How does a protein take hold of a surface that mixes oil with charge? Our target, a DUF5615 family PIN-like protein from Cyanophyceae, offered a helix with leucines among charged side chains, next to a hydrophobic strand with backbone groups available for hydrogen bonding. A binder had to cover the greasy parts while giving the polar ones partners.

The target sequence was: MSLRLLIDEDSQAKRLVELLRDAGHDVITAREADLMAKPDSLVLDYARQSGRLVLTKNSNDFNILHRADPNHPGILVVY

We began with this nanobody: QVQLQESGGGLVQAGGSLRLSCAASGITSGILLMAWYRQTPGKQRERIAIISNEGKTKYVDSVKGRFTISRDDAKNTMYLQMNSLIPEDTAVYYCNLLRIPGGRLEEFWGRGTQVTVSS

The predicted pose of the binder on its target:
């Protein structure tokens, strides 16, 4: 399964991005999407509009936003 | 709990071949990709081959055409066929697995297996 991912500010380590891209996943980072220092609500809106899963180390803020509006592809939590 | 076990390493003459295996035990659902890395003393670990859950592969230039990564999903085992080995391929080879069970991204590493290529 090929994923379409938006990797949030906290999780965009170069190795992880390269690993996912090399495996054929469609990855955009928060930096590439001009989302650095933006509220998590805008990050999630971008993910909704672009059909991307959010990959984050900090799921708490995104889970709150998910419960308020679950209409998005999903959130993946980095271990 | 996922555990990765490499096997098939050893001593081989230049020009020879080895086949490495990586058996994944524990929970196998949600596998996103598997990869082979290698490390020589004093250098950082290098990813040399990757295979996605859909079978897409990619190699670094130094092994392209000589090494082949593959998977046997029924056995939850990944392989690295290494042909035309040269002394520069001497390294510890590590198995790597990335999975997403229940929306949690998890990464696992094997303990490594030594490959030594003599001239």

Residues are numbered sequentially along each chain, with no antibody numbering scheme. Every structure and effect here was predicted rather than measured, and real binding may differ.

At the start, the binder's CDR1, CDR2 and framework covered the target helix from Arg15 to Ala23, with framework Arg47 and CDR2 Lys58 forming salt bridges to the target's Asp22. CDR3 ran along the target's Val77 and Tyr79, backbone to backbone. Each mutant was made from the running best and compared with it.

We first tried p.Leu33Val, which, according to the prediction, made the binder better at holding the target. This CDR1 residue touched the target's Leu19 and Ala23 before and after. The binder's Tyr37 gained packing against target Arg15, while its Lys56 lost contact with Gly24. Perhaps the shorter side chain let the helix settle more comfortably. Valine was carried forward.

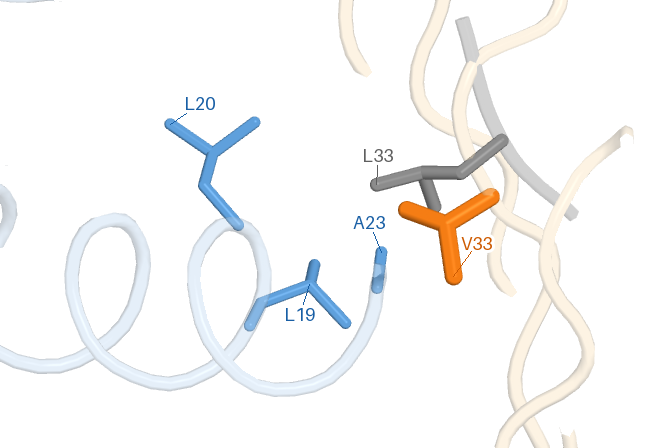
Here is p.Leu33Val beside target Leu19, Leu20 and Ala23, with the old side chain gray, the new one orange and the target's residues blue. Each close-up shows one of several predicted models, with close polar atoms joined by dashes; only those that persist from model to model count as bonds in the text.

Next came p.Asn53Tyr + p.Leu105Lys, expected to weaken binding greatly. In CDR2, Asn53 had only grazed the target's Met1, whereas Leu105 in CDR3 had rested against target Leu16 and Leu55. No reliable complex emerged. A charge among those leucines was the likelier problem, though the replacements were not tested separately.

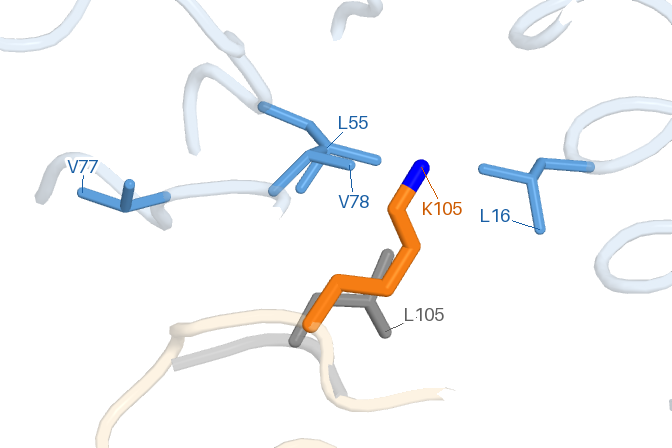
The p.Leu105Lys replacement is laid onto the earlier pose, with target Leu16, Leu55, Val77 and Val78.

The p.Val33Trp variant lost a great deal of predicted affinity. Valine had fitted against the target's Leu19 and Ala23, but with tryptophan the binder could not be placed with confidence. Both are hydrophobic, so the trouble was probably size, with too little room for an indole against the helix.

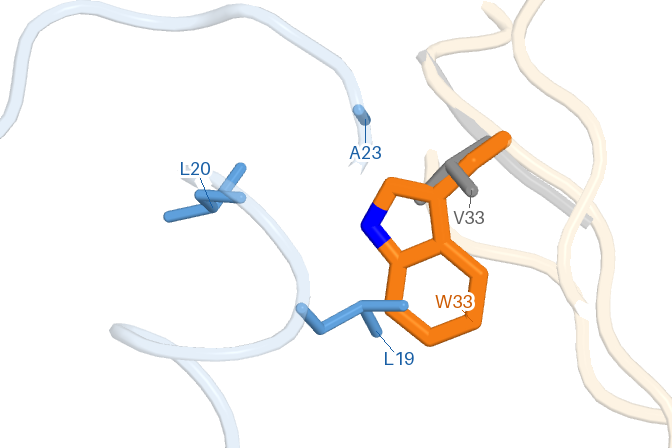
The p.Val33Trp replacement is superimposed on the earlier pose, near target Leu19, Leu20 and Ala23.

With p.Leu98Phe + p.Leu105Phe, both in CDR3, the modelled interaction lost strength against the running best. Leu98 had touched the target's Leu16, Leu19 and Leu20, and Phe98 let go of Leu20. Phe105 kept leucine's contacts, reached target Leu20 and Val78, and added a backbone hydrogen bond with Tyr79. Two rings around the same leucines may have been too much, but neither could be blamed individually.

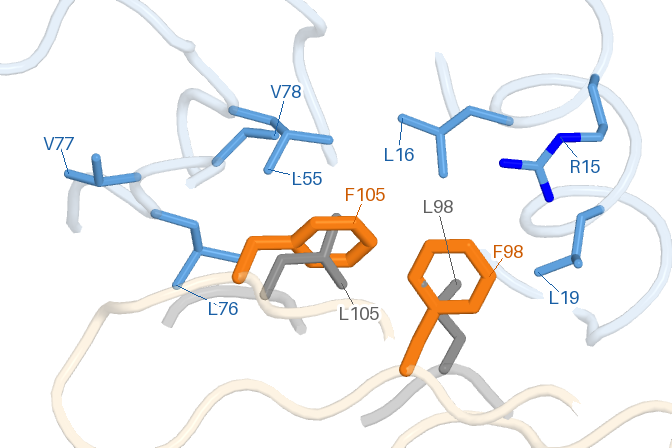
The pair p.Leu98Phe + p.Leu105Phe appears with target Arg15, Leu16, Leu19, Leu55 and Leu76 through Val78.

Relative to the running best, p.Ile50Met + p.Leu105Thr seemed, in the model, to disfavor complex formation. Met50 in CDR2 touched the target's Asp22 and Ala23, as isoleucine had. Thr105 kept the backbone bond to target Val77 and touched Val78, but lost Leu16 and Leu55. A short, polar side chain plausibly left that hydrophobic patch underfilled.

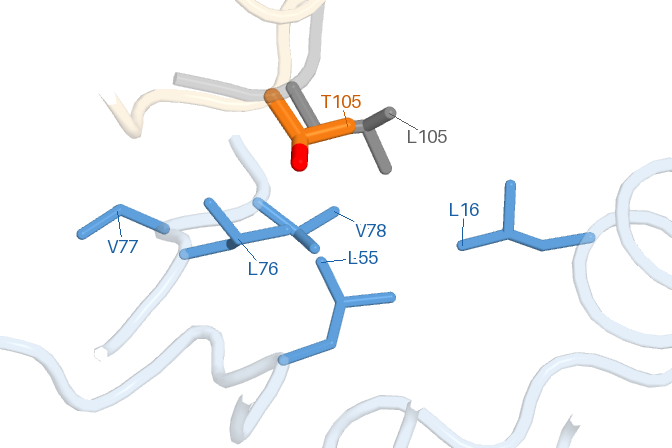
Target Leu16, Leu55, Leu76, Val77 and Val78 are drawn around p.Leu105Thr.

The p.Ile50His mutation severely compromised computed affinity. Isoleucine had lain against the target's Asp22 and Ala23, while histidine gave no trustworthy pose. Despite the nearby acid, this spot apparently suited an aliphatic chain better than a flat, polar ring.

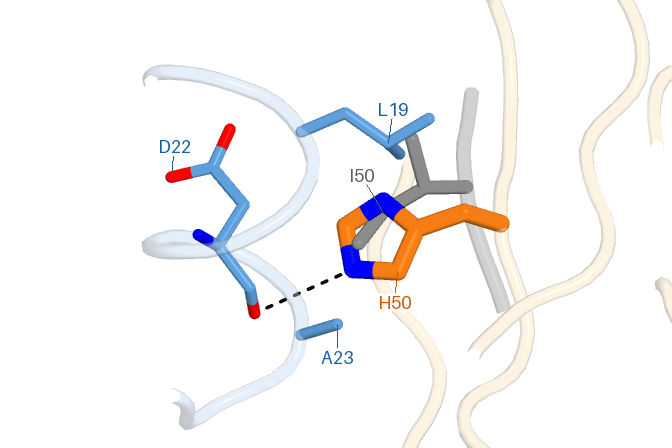
This view shows p.Ile50His with target Leu19, Asp22 and Ala23.

According to the prediction, p.Val33Leu + p.Ser52Asn made the binder worse at holding the target. In CDR2, Asn52 kept serine's contact with target Ala23 and added a hydrogen bond to its backbone. Leu33 still touched Leu19 and Ala23, but the binder's Tyr37 no longer packed against target Arg15, nor its Leu98 against Leu16. That fitted the earlier preference for valine, and the new hydrogen bonding evidently did not compensate.

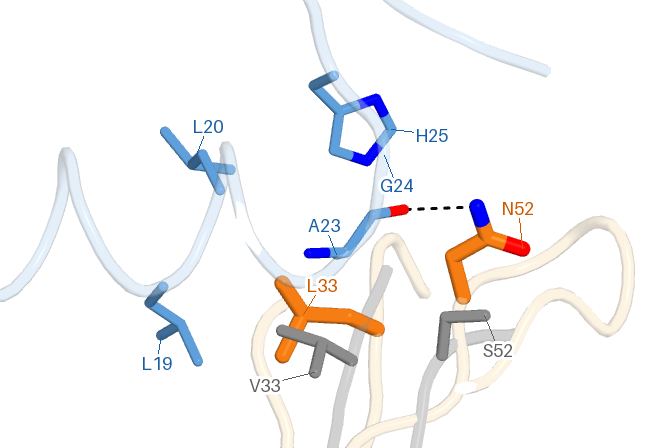
The pair p.Val33Leu + p.Ser52Asn is shown with target Leu19, Leu20, Ala23, Gly24 and His25.

The combination p.Leu98Asp + p.Ile100Glu was expected to weaken binding sharply. These CDR3 residues had covered target leucines, with Leu98 on Leu16, Leu19 and Leu20, and Ile100 on Leu76. The mutant had no dependable placement. Stripping water from carboxylates is costly, and leucines offer nothing in return, which probably explained the result.

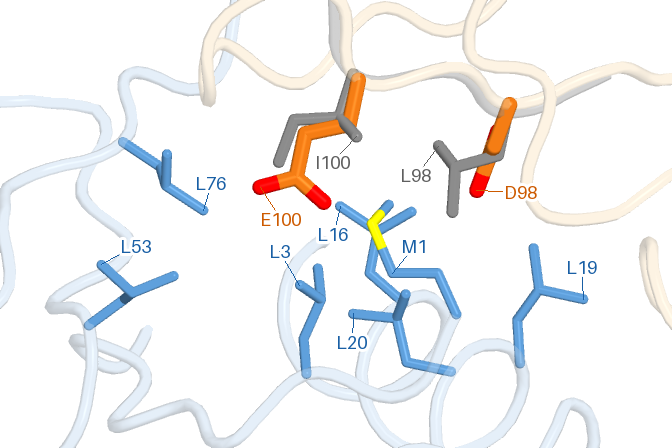
The pair p.Leu98Asp + p.Ile100Glu is overlaid on the earlier pose, among target residues including Leu16, Leu19, Leu20 and Leu76.

The p.Thr28Ile + p.Gly103Lys variant gained predicted affinity. Position 28 in CDR1 made no lasting target contact either way. In CDR3, Gly103 had only brushed the target strand, whereas Lys103 made a backbone hydrogen bond with Val77, and the binder's Leu105 bonded with the backbone of Tyr79. Replacing flexible glycine may have steadied this pairing, although a contribution from Ile28 could not be excluded. Both replacements were kept.

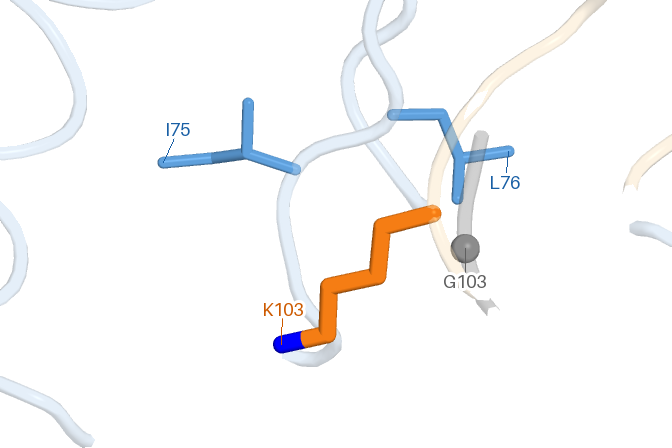
Here p.Gly103Lys is drawn with target Ile75 and Leu76.

The interaction computed for p.Val33Ala + p.Lys103Tyr lost strength against the running best. Tyr103 preserved the backbone bond to target Val77 and added contact with Leu76. Ala33, however, scarcely reached the target's Leu19 and Ala23, and the binder's Ile50 took over from Arg47 in touching Leu19. I would suspect that alanine was too small, though this pair alone could not establish it.

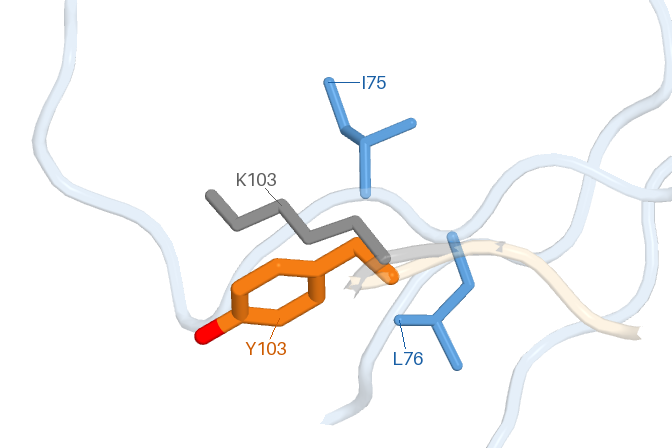
Target Ile75 and Leu76 accompany p.Lys103Tyr.

Relative to the running best, p.Thr57Ile + p.Leu105Phe was predicted to favor complex formation. Position 57 in CDR2 had no persistent target contact as either residue. Phe105 retained the backbone bonds and the packing on target Leu16, Leu55 and Val78, and extended to Leu20, although the binder's Ile100 slipped off Leu76. The ring plausibly filled the patch better, this time with leucine at 98, but its effect was not isolated. This became the running best.

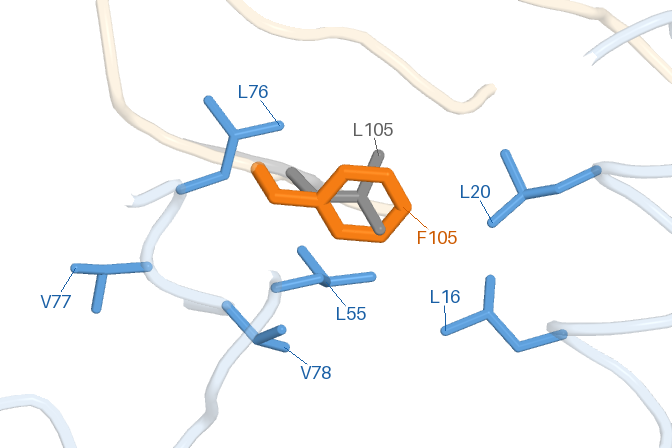
The p.Leu105Phe replacement is seen with target Leu16, Leu20, Leu55, Leu76, Val77 and Val78.

The p.Ser52Trp + p.Glu107Trp mutations heavily compromised predicted affinity. Little Ser52 had sat against the target's Ala23, and Glu107 in CDR3 had formed a salt bridge with target Arg15. No convincing pose remained. Crowding at the helix end, loss of the charge pair, or both could have been responsible.

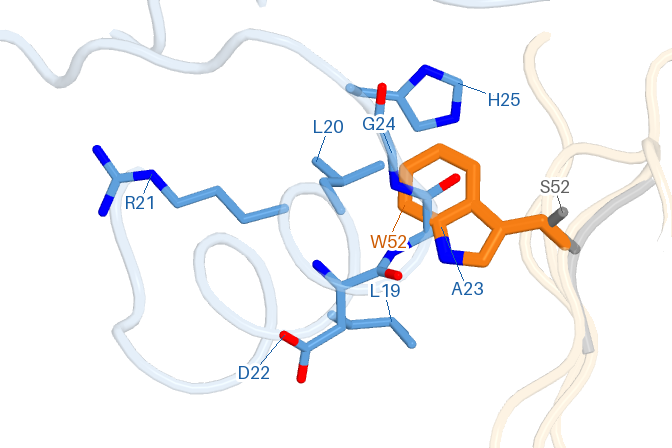
The p.Ser52Trp replacement is placed on the earlier pose, beside target Leu19 through His25.

According to the prediction, p.Pro101His + p.Lys103Tyr made the binder better at holding the target. Neither proline nor histidine at CDR3 position 101 held a steady contact. Tyr103 kept the backbone bond to target Val77, packed against Val77 and Tyr79, and hydrogen bonded to Tyr79, while the binder's Ile100 regained Leu76. Notice that tyrosine had sat differently in the mutant containing Ala33. Its ring and hydroxyl suited this strand edge, but removing proline may also have helped the loop adjust. Both were carried forward.

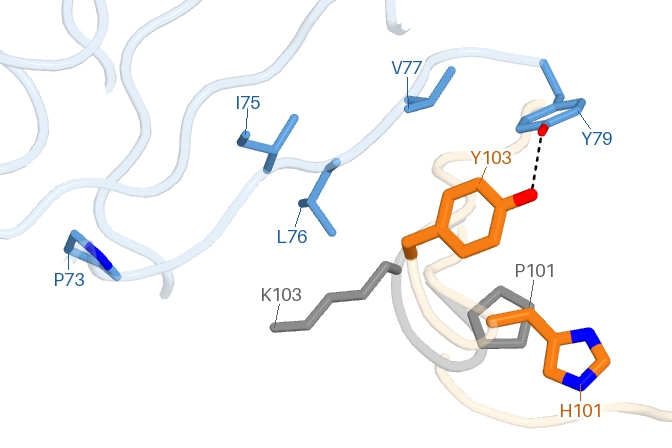
The pair p.Pro101His + p.Lys103Tyr is displayed with target Pro73, Ile75, Leu76, Val77 and Tyr79.

Then p.Lys56Arg was expected to leave binding about as it was. This CDR2 lysine had skimmed the end of the target helix. Arginine hydrogen bonded to the backbone of target Asp22 and touched Ala23 and Gly24. Such peripheral contacts may do little more than replace those with water, and the running best stood.

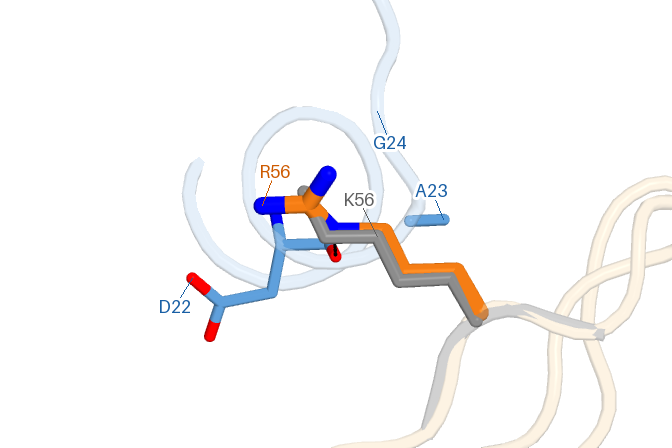
This close-up shows p.Lys56Arg with target Asp22, Ala23 and Gly24.

The p.Lys56Arg + p.Glu107Asp variant roughly kept its predicted affinity. Arg56 again touched target Ala23 and Gly24, now without the hydrogen bond. Asp107 preserved the salt bridge to target Arg15, which also gained contacts from the binder's Asn96 and Trp109. Either acid seemed able to serve, and neither replacement was adopted.

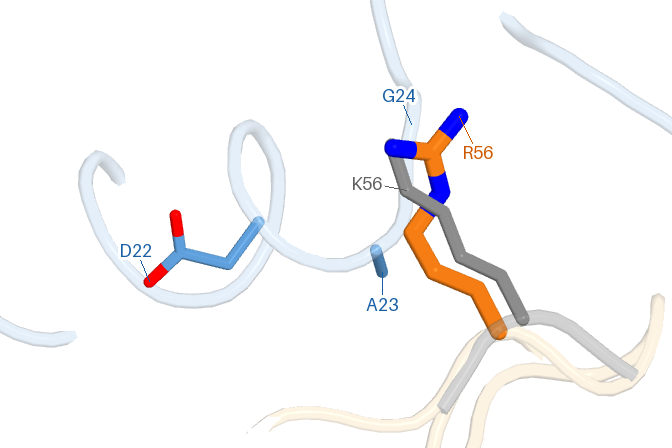
From this double mutant, p.Lys56Arg is drawn beside target Asp22, Ala23 and Gly24.

With p.Tyr103Leu + p.Phe105Ile, the modelled interaction lost strength against the running best. Both positions kept their backbone bonds to target Val77. But Leu103 gave up tyrosine's packing and its hydrogen bond to Tyr79, and Ile105 retained Leu55 and Leu76 while losing Leu16, Leu20, Val78 and the backbone bond to Tyr79. The smaller aliphatic chains apparently could not cover what the rings had.

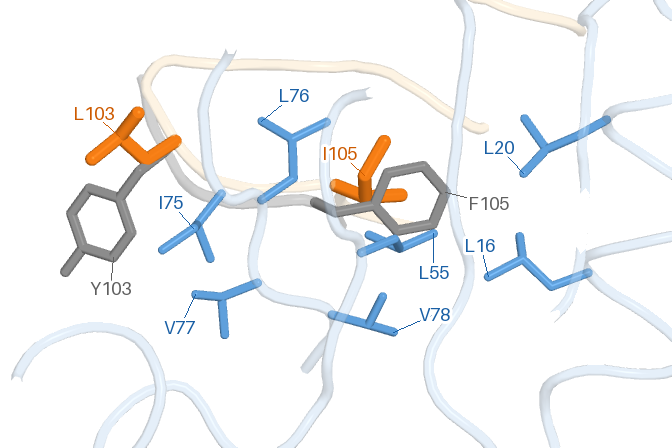
The pair p.Tyr103Leu + p.Phe105Ile is shown with target Leu16, Leu20, Leu55 and Ile75 through Val78.

The best design overall therefore carried p.Thr28Ile + p.Leu33Val + p.Thr57Ile + p.Pro101His + p.Gly103Tyr + p.Leu105Phe. It was predicted to bind far better than the starting nanobody, with a confidently modelled interface.

Its sequence was: QVQLQESGGGLVQAGGSLRLSCAASGIISGILVMAWYRQTPGKQRERIAIISNEGKIKYVDSVKGRFTISRDDAKNTMYLQMNSLIPEDTAVYYCNLLRIHGYRFEEFWGRGTQVTVSS

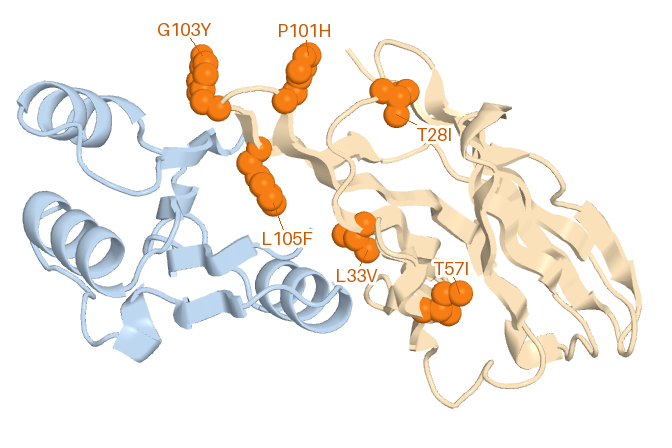
The whole final complex shows the target in pale blue, the binder in pale orange and the side chains that differ from the start as orange spheres.

So what did this target want from a binder? The predictions favored a CDR3 paired backbone to backbone with target Val77 and Tyr79, with tyrosine at binder position 103 along that edge and phenylalanine at 105 among target Leu16, Leu20, Leu55, Leu76 and Val78. Leu98 and Ile100 completed the hydrophobic cover. Both rings arrived with other replacements, so their individual worth remained an inference, and the contacts gave no explanation for Ile28, Ile57 or His101.

Against the helix, the predictions favored modest side chains, with valine at binder position 33, isoleucine at 50 and serine at 52. Around these, the best design retained an acid at 107 for target Arg15, and Arg47 and Lys58 for target Asp22, although those basic residues were never varied. The predictions argued against bulky or polar rings pressed onto the helix, charges facing the leucine patch, and side chains too short to reach it, and they gave no reward for extra contacts at position 56 on the rim.